User: The target is a bacterial thioesterase superfamily protein.

Target sequence: MGAQGFLKGAALHRVELDVRVADLNYGNHLGNDSVLAYFHQGRVALLEGLGWSELDVGGAGLIMRSSEVDYRAQALLFDKLQLDIGVAMSARARCRFEYRLARPRDRVLIATGITSMAFFDYGRQRAARPPAQFVNRIDQLNRV

Starting nanobody, numbered sequentially along the chain: EVQLVESGGGLVQAGGSLRLSCVASGITISGRSMAWYRQPPGNERDWVATILRNAPAYADSVKGRFTVSRDNAKNTLYLQMNSLEPEDTATYYCWDISNRIWGQGTLVTVSS

A model of the two together, with the target as the first chain:
């Protein structure tokens, strides 16, 4: 059971993406690494929409601890894709982002993913507790 | 071309209320993630409120006092501001997250 669907909540944000020449692998399909870059773009967009950045989510930043990606179908140059993104608190002191990348033209699921993030004080260069503002906001957003 | 035009700012006494409007053109705001930011005099822009696809979210400093909403028929985003405080004095901006487009802003001044 890969990273299919959203485990604790609904998608909070959607990003529209076009597959560009620079995103292709040697076999002329959307590269596996490019999918991770798309996830990163979506994560930043969601945080920005909430007044945050990866460097500051209410008194601490985020640092990635792990990622998982299930690759379901190929995408080609100029495909138009939609990336749905959500975030939830996971284990103590961490949060996880969830991603669903699809091609709406033919309703094909391209990939799904999860990133596990820890809280980090970039100023002191050490681990941080989850900011209360972040925890409370994310929990509330996921109750709808 | 996407344009956002804010209005409804002005001078108000502490404790008062204002409703800001942001009329969008070039996009349909229904279902879009849209935000309000504010820039206090001499400071950086601060996030105020966002209406995500399925839920609103608020900065702690305005929660319970401000309400973000939209009128899809008028393609307009609103910010209802109640119990205004002098610290709410700022230029308020509408933000389209997906297109990364700002409006020109509307000034709110809260006098004590």
């Amino acid at each position: 059971m890969g990273a299919q669907g959203f485990l604790k909540g609904a998608a909070l944000h959607r990003v529209e993406l076009d597959v560009r020449v620079a995103d292709l692998n040697y076999g002329n399909h959307l590269g596996n690494d490019s999918v991770l870059a798309y996830f990163h773009q979506g994560r930043v967009a969601l945080l920005e929409g909430l007044g945050w950045s990866e460097l500051d989510v209410g008194g601490a930043g985020l640092i990635m601890r792990s990622s998982e990606v299930d690759y379901r179908a190929q995408a080609l140059l100029f495909d138009k894709l939609q990336l749905d993104i959500g975030v939830a608190m996971s284990a103590r002191a961490r949060c996880r982002f969830e991603y669903r990348l699809a091609r709406p033209r033919d309703r094909v699921l391209i990939a799904t993913g999860i990133t596990s993030m820890a809280f980090f004080d970039y100023g002191r260069q050490r681990a941080a507790r989850p900011p209360a503002q972040f925890v409370n906001r994310i929990d509330q957003l996921n109750r709808v | 071309e996407v344009q956002l035009v804010e209005s409804g700012g002005g001078l108000v006494q502490a404790g008062g209320s204002l409703r800001l409007s942001c009329v969008a053109s070039g996009i349909t705001i229904s279902g879009r993630s849209m935000a309000w930011y504010r820039q206090p005099p001499g400071n950086e822009r601060d996030w105020v409120a966002t209406i995500l696809r399925n839920a609103p979210a608020y900065a702690d400093s305005v929660k319970g006092r401000f309400t973000v909403s939209r009128d899809n028929a008028k393609n307009t985003l609103y910010l209802q501001m109640n119990s205004l405080e002098p610290e709410d004095t700022a230029t308020y901006y509408c933000w389209d997250i997906s297109n990364r487009i700002w409006g020109q802003g509307t000034l709110v001044t809260v006098s004590s």

All structures and binding effects discussed here are computed, and none is measured.

The first trial makes two swaps in the binder's CDR2, asparagine 54 to methionine and alanine 57 to tryptophan. How would you characterise their effect on binding?

Reply: Strongly unfavourable: predicted binding suffers badly. In the starting design, Asn54 only grazes the target's Ala10, Ala11 and Leu12, while Ala57 rests against the target's Leu141. With both swaps, the nanobody has no reliable placement on the target. Tryptophan may be too large for a spot that alanine fills, but the swaps come together, so neither can be blamed alone. The starting sequence remains the working design.

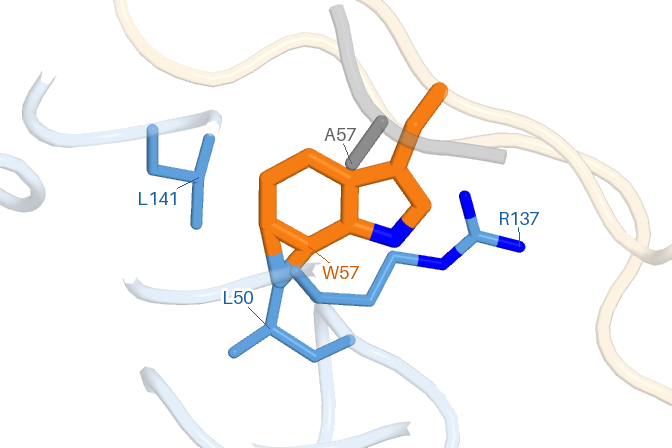
Alanine 57 to tryptophan near the target's Leu50, Arg137 and Leu141, with the old side chain gray, the new one orange and target residues blue. Each close-up shows one of several predicted models, with close polar atoms joined by dashes; the discussion ignores those that don't recur across predictions.

User: Next is isoleucine 97 to leucine, in CDR3. Claim: this variant is predicted to bind better than the working design. Agree or disagree?

Reply: Agree, it is predicted to bind better. Ile97 lies against Gly49, in a target helix. Leucine keeps that contact and also reaches His13, on a target strand. The side chains are equally large and hydrophobic, but leucine branches farther from the backbone, which probably helps it bridge helix and strand without adding bulk. Leu97 joins the working design.

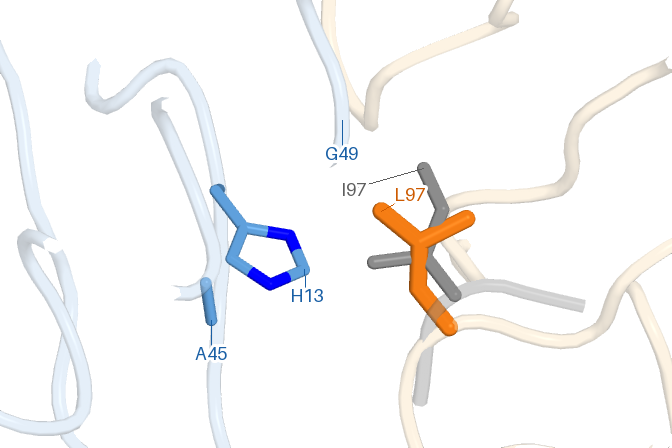
Isoleucine 97 to leucine, with the target's His13, Ala45 and Gly49.

User: Would changing serine 33 to phenylalanine, in CDR1, improve our hit?

Reply: No, the prediction is a large setback. Ser33 makes a hydrogen bond to the target's His13, and with phenylalanine there the complex has no dependable arrangement. The swap removes the bonding hydroxyl and puts a large ring where space is probably limited. Ser33 stays.

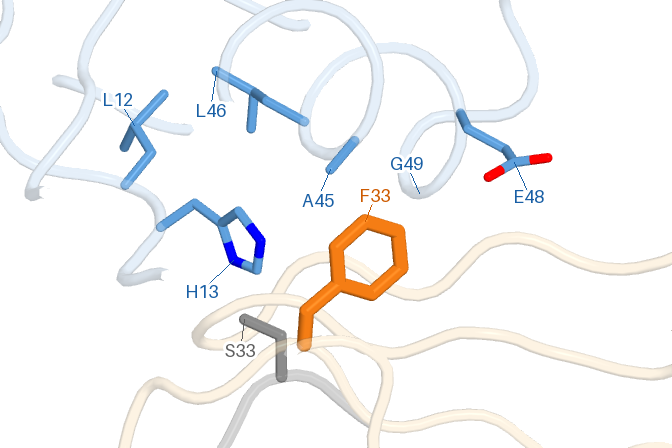
Serine 33 to phenylalanine, with the target's Leu12, His13, Ala45, Leu46, Glu48 and Gly49.

User: What is the effect of leucine 52 to phenylalanine, in CDR2?

Reply: Favourable: modelled binding improves. Leu52 sits in a hydrophobic patch formed by the target's Leu12, Leu46, Leu50 and Leu141. Phenylalanine keeps Leu12, Leu46 and Leu50, gives up Leu141 in this model, and adds His13 and Gly49. The binder's framework residue Trp47 also comes into contact with Gly49. A broad, flat ring seems to cover this patch more fully while staying nonpolar. Phe52 is carried forward alongside Leu97.

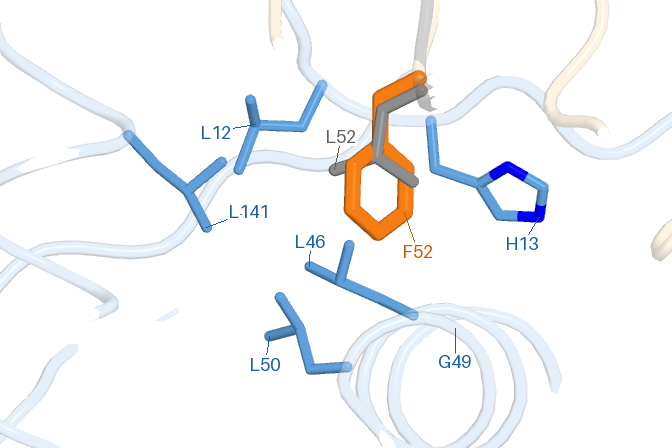
Leucine 52 to phenylalanine, with the target's Leu12, His13, Leu46, Gly49, Leu50 and Leu141.

User: Suppose I claim that serine 98 to leucine, in CDR3, gives a better predicted binder. Do you agree?

Reply: I disagree; it is expected to bind far worse. Ser98 only brushes the target's His13 and Arg14, whereas leucine presses against the target's Glu16. A greasy side chain could shield that carboxylate from water without offering a hydrogen bond in return, though this contact alone hardly explains so large a drop. The working design keeps serine.

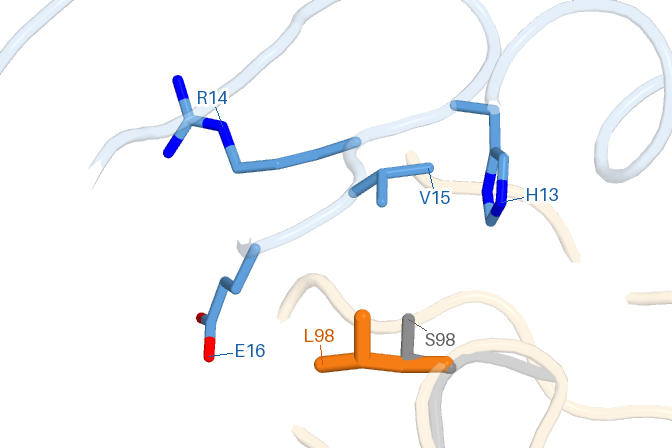
Serine 98 to leucine, beside the target's His13, Arg14, Val15 and Glu16.

User: Would asparagine 54 to phenylalanine be an improvement on the working design?

Reply: No, it is predicted to be a lateral change. In the working design, Asn54 hydrogen-bonds to the backbone of Ala11, in a target loop. Phenylalanine instead lies along the target's Ala10, Ala11 and Leu12, and the binder's Arg53 picks up a hydrogen bond to the Ala11 backbone. The new contacts appear to make up for the lost one and no more. Asn54 is retained.

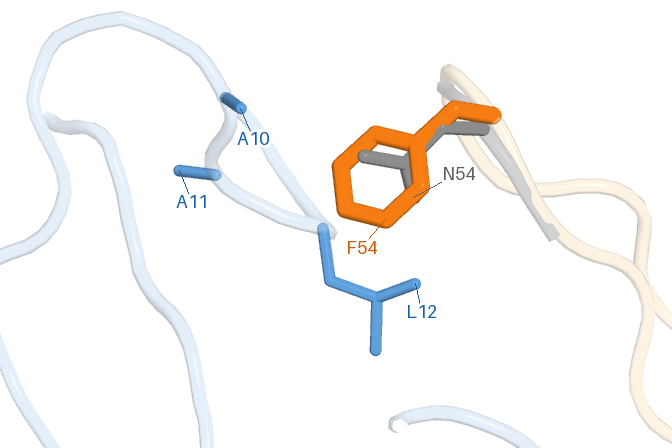
Asparagine 54 to phenylalanine, next to the target's Ala10, Ala11 and Leu12.

User: How does phenylalanine 52 to serine affect binding?

Reply: It is neutral: computed binding is about the same, but the nanobody sits differently on the target. Phe52 is nestled among the target's Leu12, His13, Leu46, Gly49 and Leu50. Ser52, in the new arrangement, only skims the target's Gly51, Trp52 and Asp56. Because the binding mode changes, the tie does not show that serine can do the ring's job in the original patch. Phe52 stays.

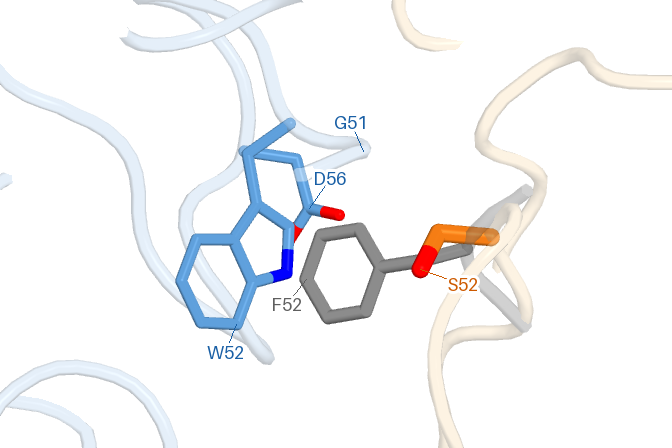
Phenylalanine 52 to serine, with the old binder laid onto the new pose and the target's Gly51, Trp52 and Asp56 drawn.

User: At the same position, take phenylalanine 52 to glutamine. The claim is that it beats the working design in predicted binding. Agree or disagree?

Reply: Disagree; it is predicted to bind much worse. The ring's contacts with the target's leucines, His13 and Gly49 are gone, and no trustworthy binding mode replaces them. An amide is a poor match for a leucine-rich surface. Taken with serine, this suggests that a small or flexible polar residue here cannot hold the original pose. The swap is dropped.

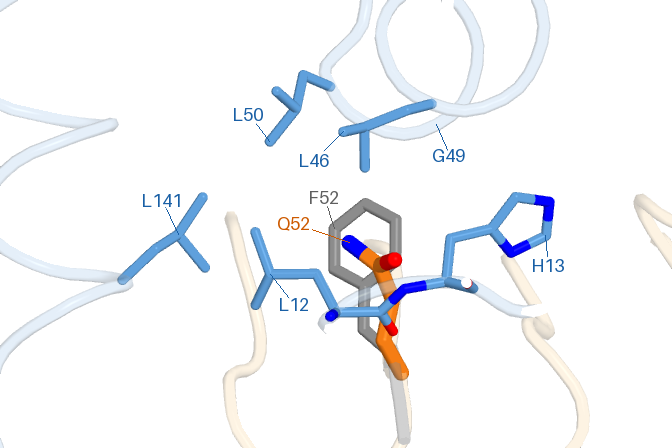
Phenylalanine 52 to glutamine, with the variant laid onto the earlier design's pose near the target's Leu12, His13, Leu46, Gly49, Leu50 and Leu141.

User: Would serine 33 to arginine give us a better hit?

Reply: No, it is a major setback in the predictions. Ser33 both hydrogen-bonds to the target's His13 and fits closely against it. With arginine, the nanobody finds no convincing position. Arginine can donate hydrogen bonds, yet it fares as badly as phenylalanine, so size is the likely shared problem. The working design keeps Ser33.

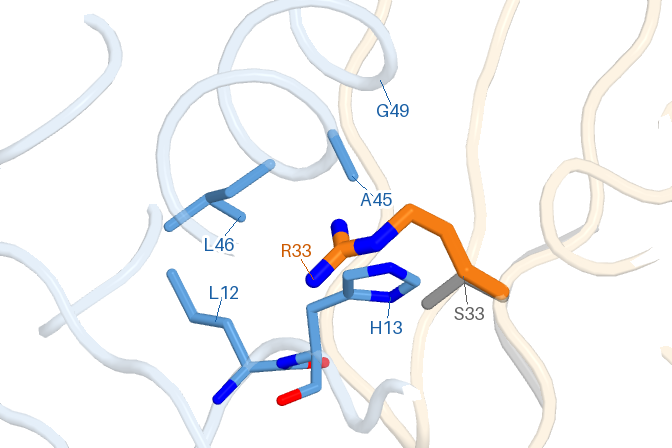
Serine 33 to arginine, with the variant laid onto the earlier design's pose near the target's Leu12, His13, Ala45, Leu46 and Gly49.

User: Characterise the effect of leucine 97 to tyrosine.

Reply: Very unfavourable: expected binding falls sharply. Leu97 fits against the target's His13 and Gly49, while the tyrosine variant yields no credible complex. Glycine has no side chain, so the binder can come very close to the helix there, and a long, rigid ring may prevent that approach. Leu97 remains.

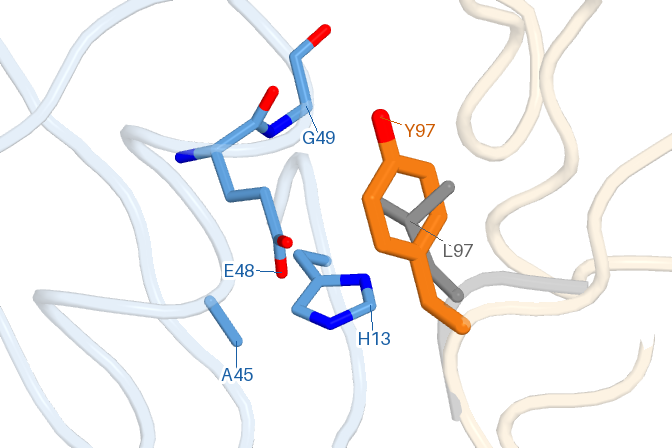
Leucine 97 to tyrosine, with the variant laid onto the earlier design's pose near the target's His13, Ala45, Glu48 and Gly49.

User: Now tyrosine 58 to arginine, at the end of CDR2. Claim: it is the better binder in the models. Do you agree?

Reply: I disagree; predicted binding is about equal. Tyr58 hydrogen-bonds to the target's Arg137 through its own backbone, and Arg58 does the same, which probably explains why the side chain matters little. Elsewhere, the binder's Asn54 gains a hydrogen bond to the backbone of the target's Ala10, while the binder's Lys63 loses one to the target's Gln140. Tyr58 is kept.

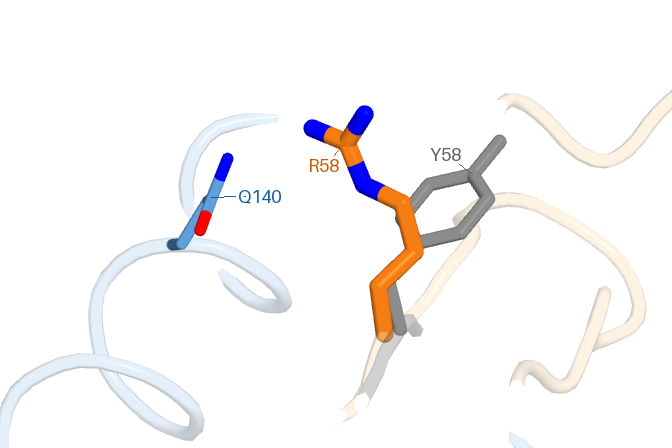
Tyrosine 58 to arginine, with the target's Gln140.

User: This trial pairs arginine 53 to methionine, in CDR2, with serine 98 to asparagine, in CDR3. Would that improve on the working design?

Reply: Yes, it is a predicted improvement. Arg53 forms a salt bridge with the target's Asp84, but it also lies against the target's Arg14, putting like charges close together. Methionine gives up the salt bridge, removes the repulsion and stretches along the target's Ala11, Leu12, His13 and Arg14. The backbone-to-backbone hydrogen bond with Leu12 survives.

Meanwhile, Ser98 hardly reaches the target, whereas Asn98 sits against the target's Glu16 and hydrogen-bonds to both its side chain and its backbone. An amide offers that acid the partner leucine could not. Either swap could account for the gain, and no variant separates them. Both enter the working design.

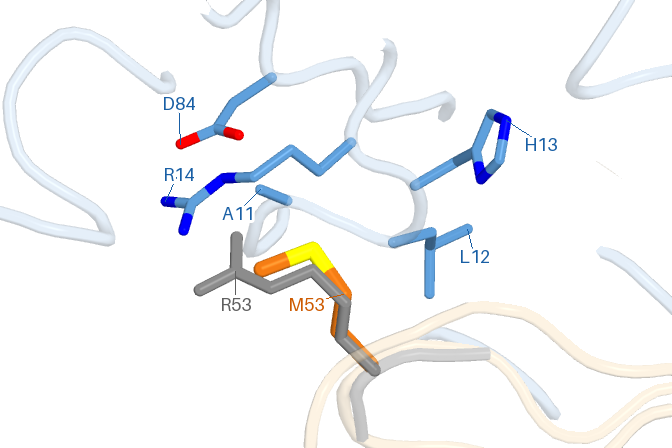
Arginine 53 to methionine, with the target's Ala11, Leu12, His13, Arg14 and Asp84.

User: What does proline 56 to tyrosine, in CDR2, do to binding?

Reply: It is highly unfavourable: modelled binding suffers greatly. Pro56 makes only a glancing contact with the target's Leu141, and tyrosine makes no consistent contact at all. The losses spread further. The binder's Tyr37 loses its hydrogen bond to the backbone of the target's Glu48, and the binder's Ala57 and Asp60 no longer rest against the target's Arg137 and Gln133, respectively. Proline restricts the backbone, so it may hold this loop in a shape that positions other residues. Pro56 stays.

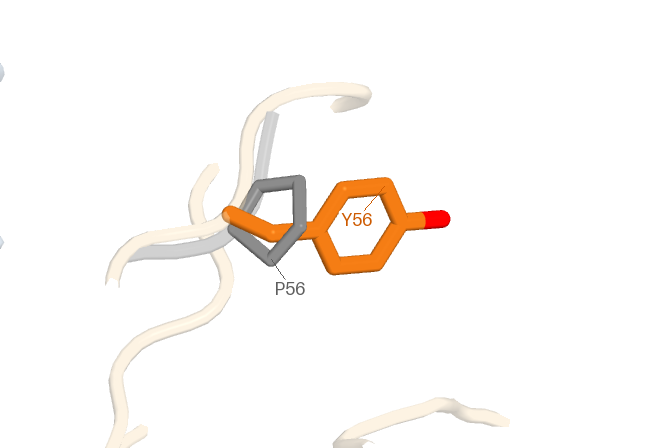
Proline 56 to tyrosine, with the old binder laid onto the new pose and no target residue close enough to be drawn.

User: Consider phenylalanine 52 to tyrosine. I claim it is predicted to bind better. Agree or disagree?

Reply: Disagree; it is predicted to bind worse. In the current model, Phe52 contacts the target's Leu12, His13, Leu46, Gly49, Leu50 and Leu141. Tyrosine keeps most of this, but trades packing against Leu46 for a hydrogen bond to its backbone, and the binder's Ser33 loses its close fit with His13. The new bond apparently does not repay the cost of burying a hydroxyl and disturbing the neighbouring packing. Phe52 is retained.

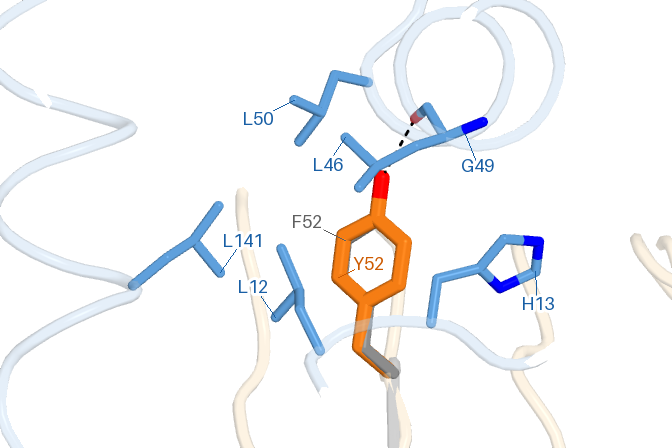
Phenylalanine 52 to tyrosine, with the target's Leu12, His13, Leu46, Gly49, Leu50 and Leu141.

User: Would leucine 97 to tryptophan improve our hit?

Reply: No, it is computed to be a large setback. Tryptophan keeps leucine's contacts with the target's His13 and Gly49 and adds Glu48. However, the binder's Ser33 loses its packing against His13, and its Tyr37 and Trp47 lose their hydrogen bonds to the backbones of the target's Glu48 and Gly49, respectively. The large ring probably wedges the binder away from the helix, in line with the tyrosine result. Leu97 stays.

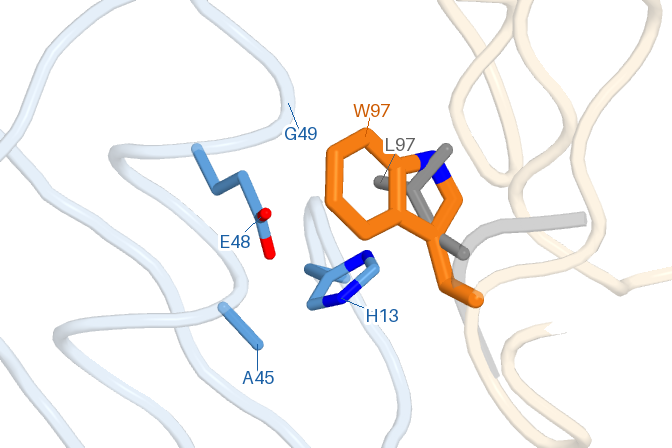
Leucine 97 to tryptophan, with the target's His13, Ala45, Glu48 and Gly49.

User: Which design is best overall, and what does this target want from a binder?

Reply: The best is the working design, carrying Phe52, Met53, Leu97 and Asn98. It is predicted to bind far better than the starting nanobody, and its interface is modelled with confidence.

Final sequence: EVQLVESGGGLVQAGGSLRLSCVASGITISGRSMAWYRQPPGNERDWVATIFMNAPAYADSVKGRFTVSRDNAKNTLYLQMNSLEPEDTATYYCWDLNNRIWGQGTLVTVSS

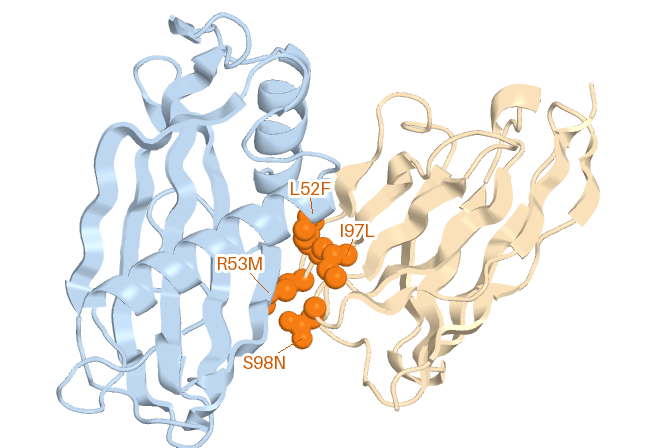
The whole final complex, with the target pale blue, the binder pale orange and the side chains that differ from the start as orange spheres.

The predictions favour a close, mostly nonpolar fit between the target strand carrying Leu12 and His13 and the helix carrying Leu46, Gly49 and Leu50. Binder position 52 does best with a plain aromatic ring, position 97 with a medium-sized aliphatic side chain, leucine, and position 33 with a small serine that hydrogen-bonds to His13. Along the strand, they favour the combination of uncharged Met53 beside the target's Arg14 and polar Asn98 at its Glu16.

Around this core, the binder's Tyr37, Trp47 and Thr50 hydrogen-bond to the target's helix backbone at Glu48 and Gly49. The binder's Arg32, Asp60 and Arg100 form salt bridges with the target's Glu16, Arg137 and Glu48, respectively. These residues are not varied, so their individual worth is unknown. Positions 54 and 58 each tolerate a very different side chain without predicted gain.

The predictions argue against bulky residues at binder positions 33 and 97, polar groups in the patch that Phe52 fills, leucine against the target's Glu16, and replacing Pro56 with tyrosine. Above all, they disfavour an added contact that comes at the cost of the close fit to His13 and the helix backbone.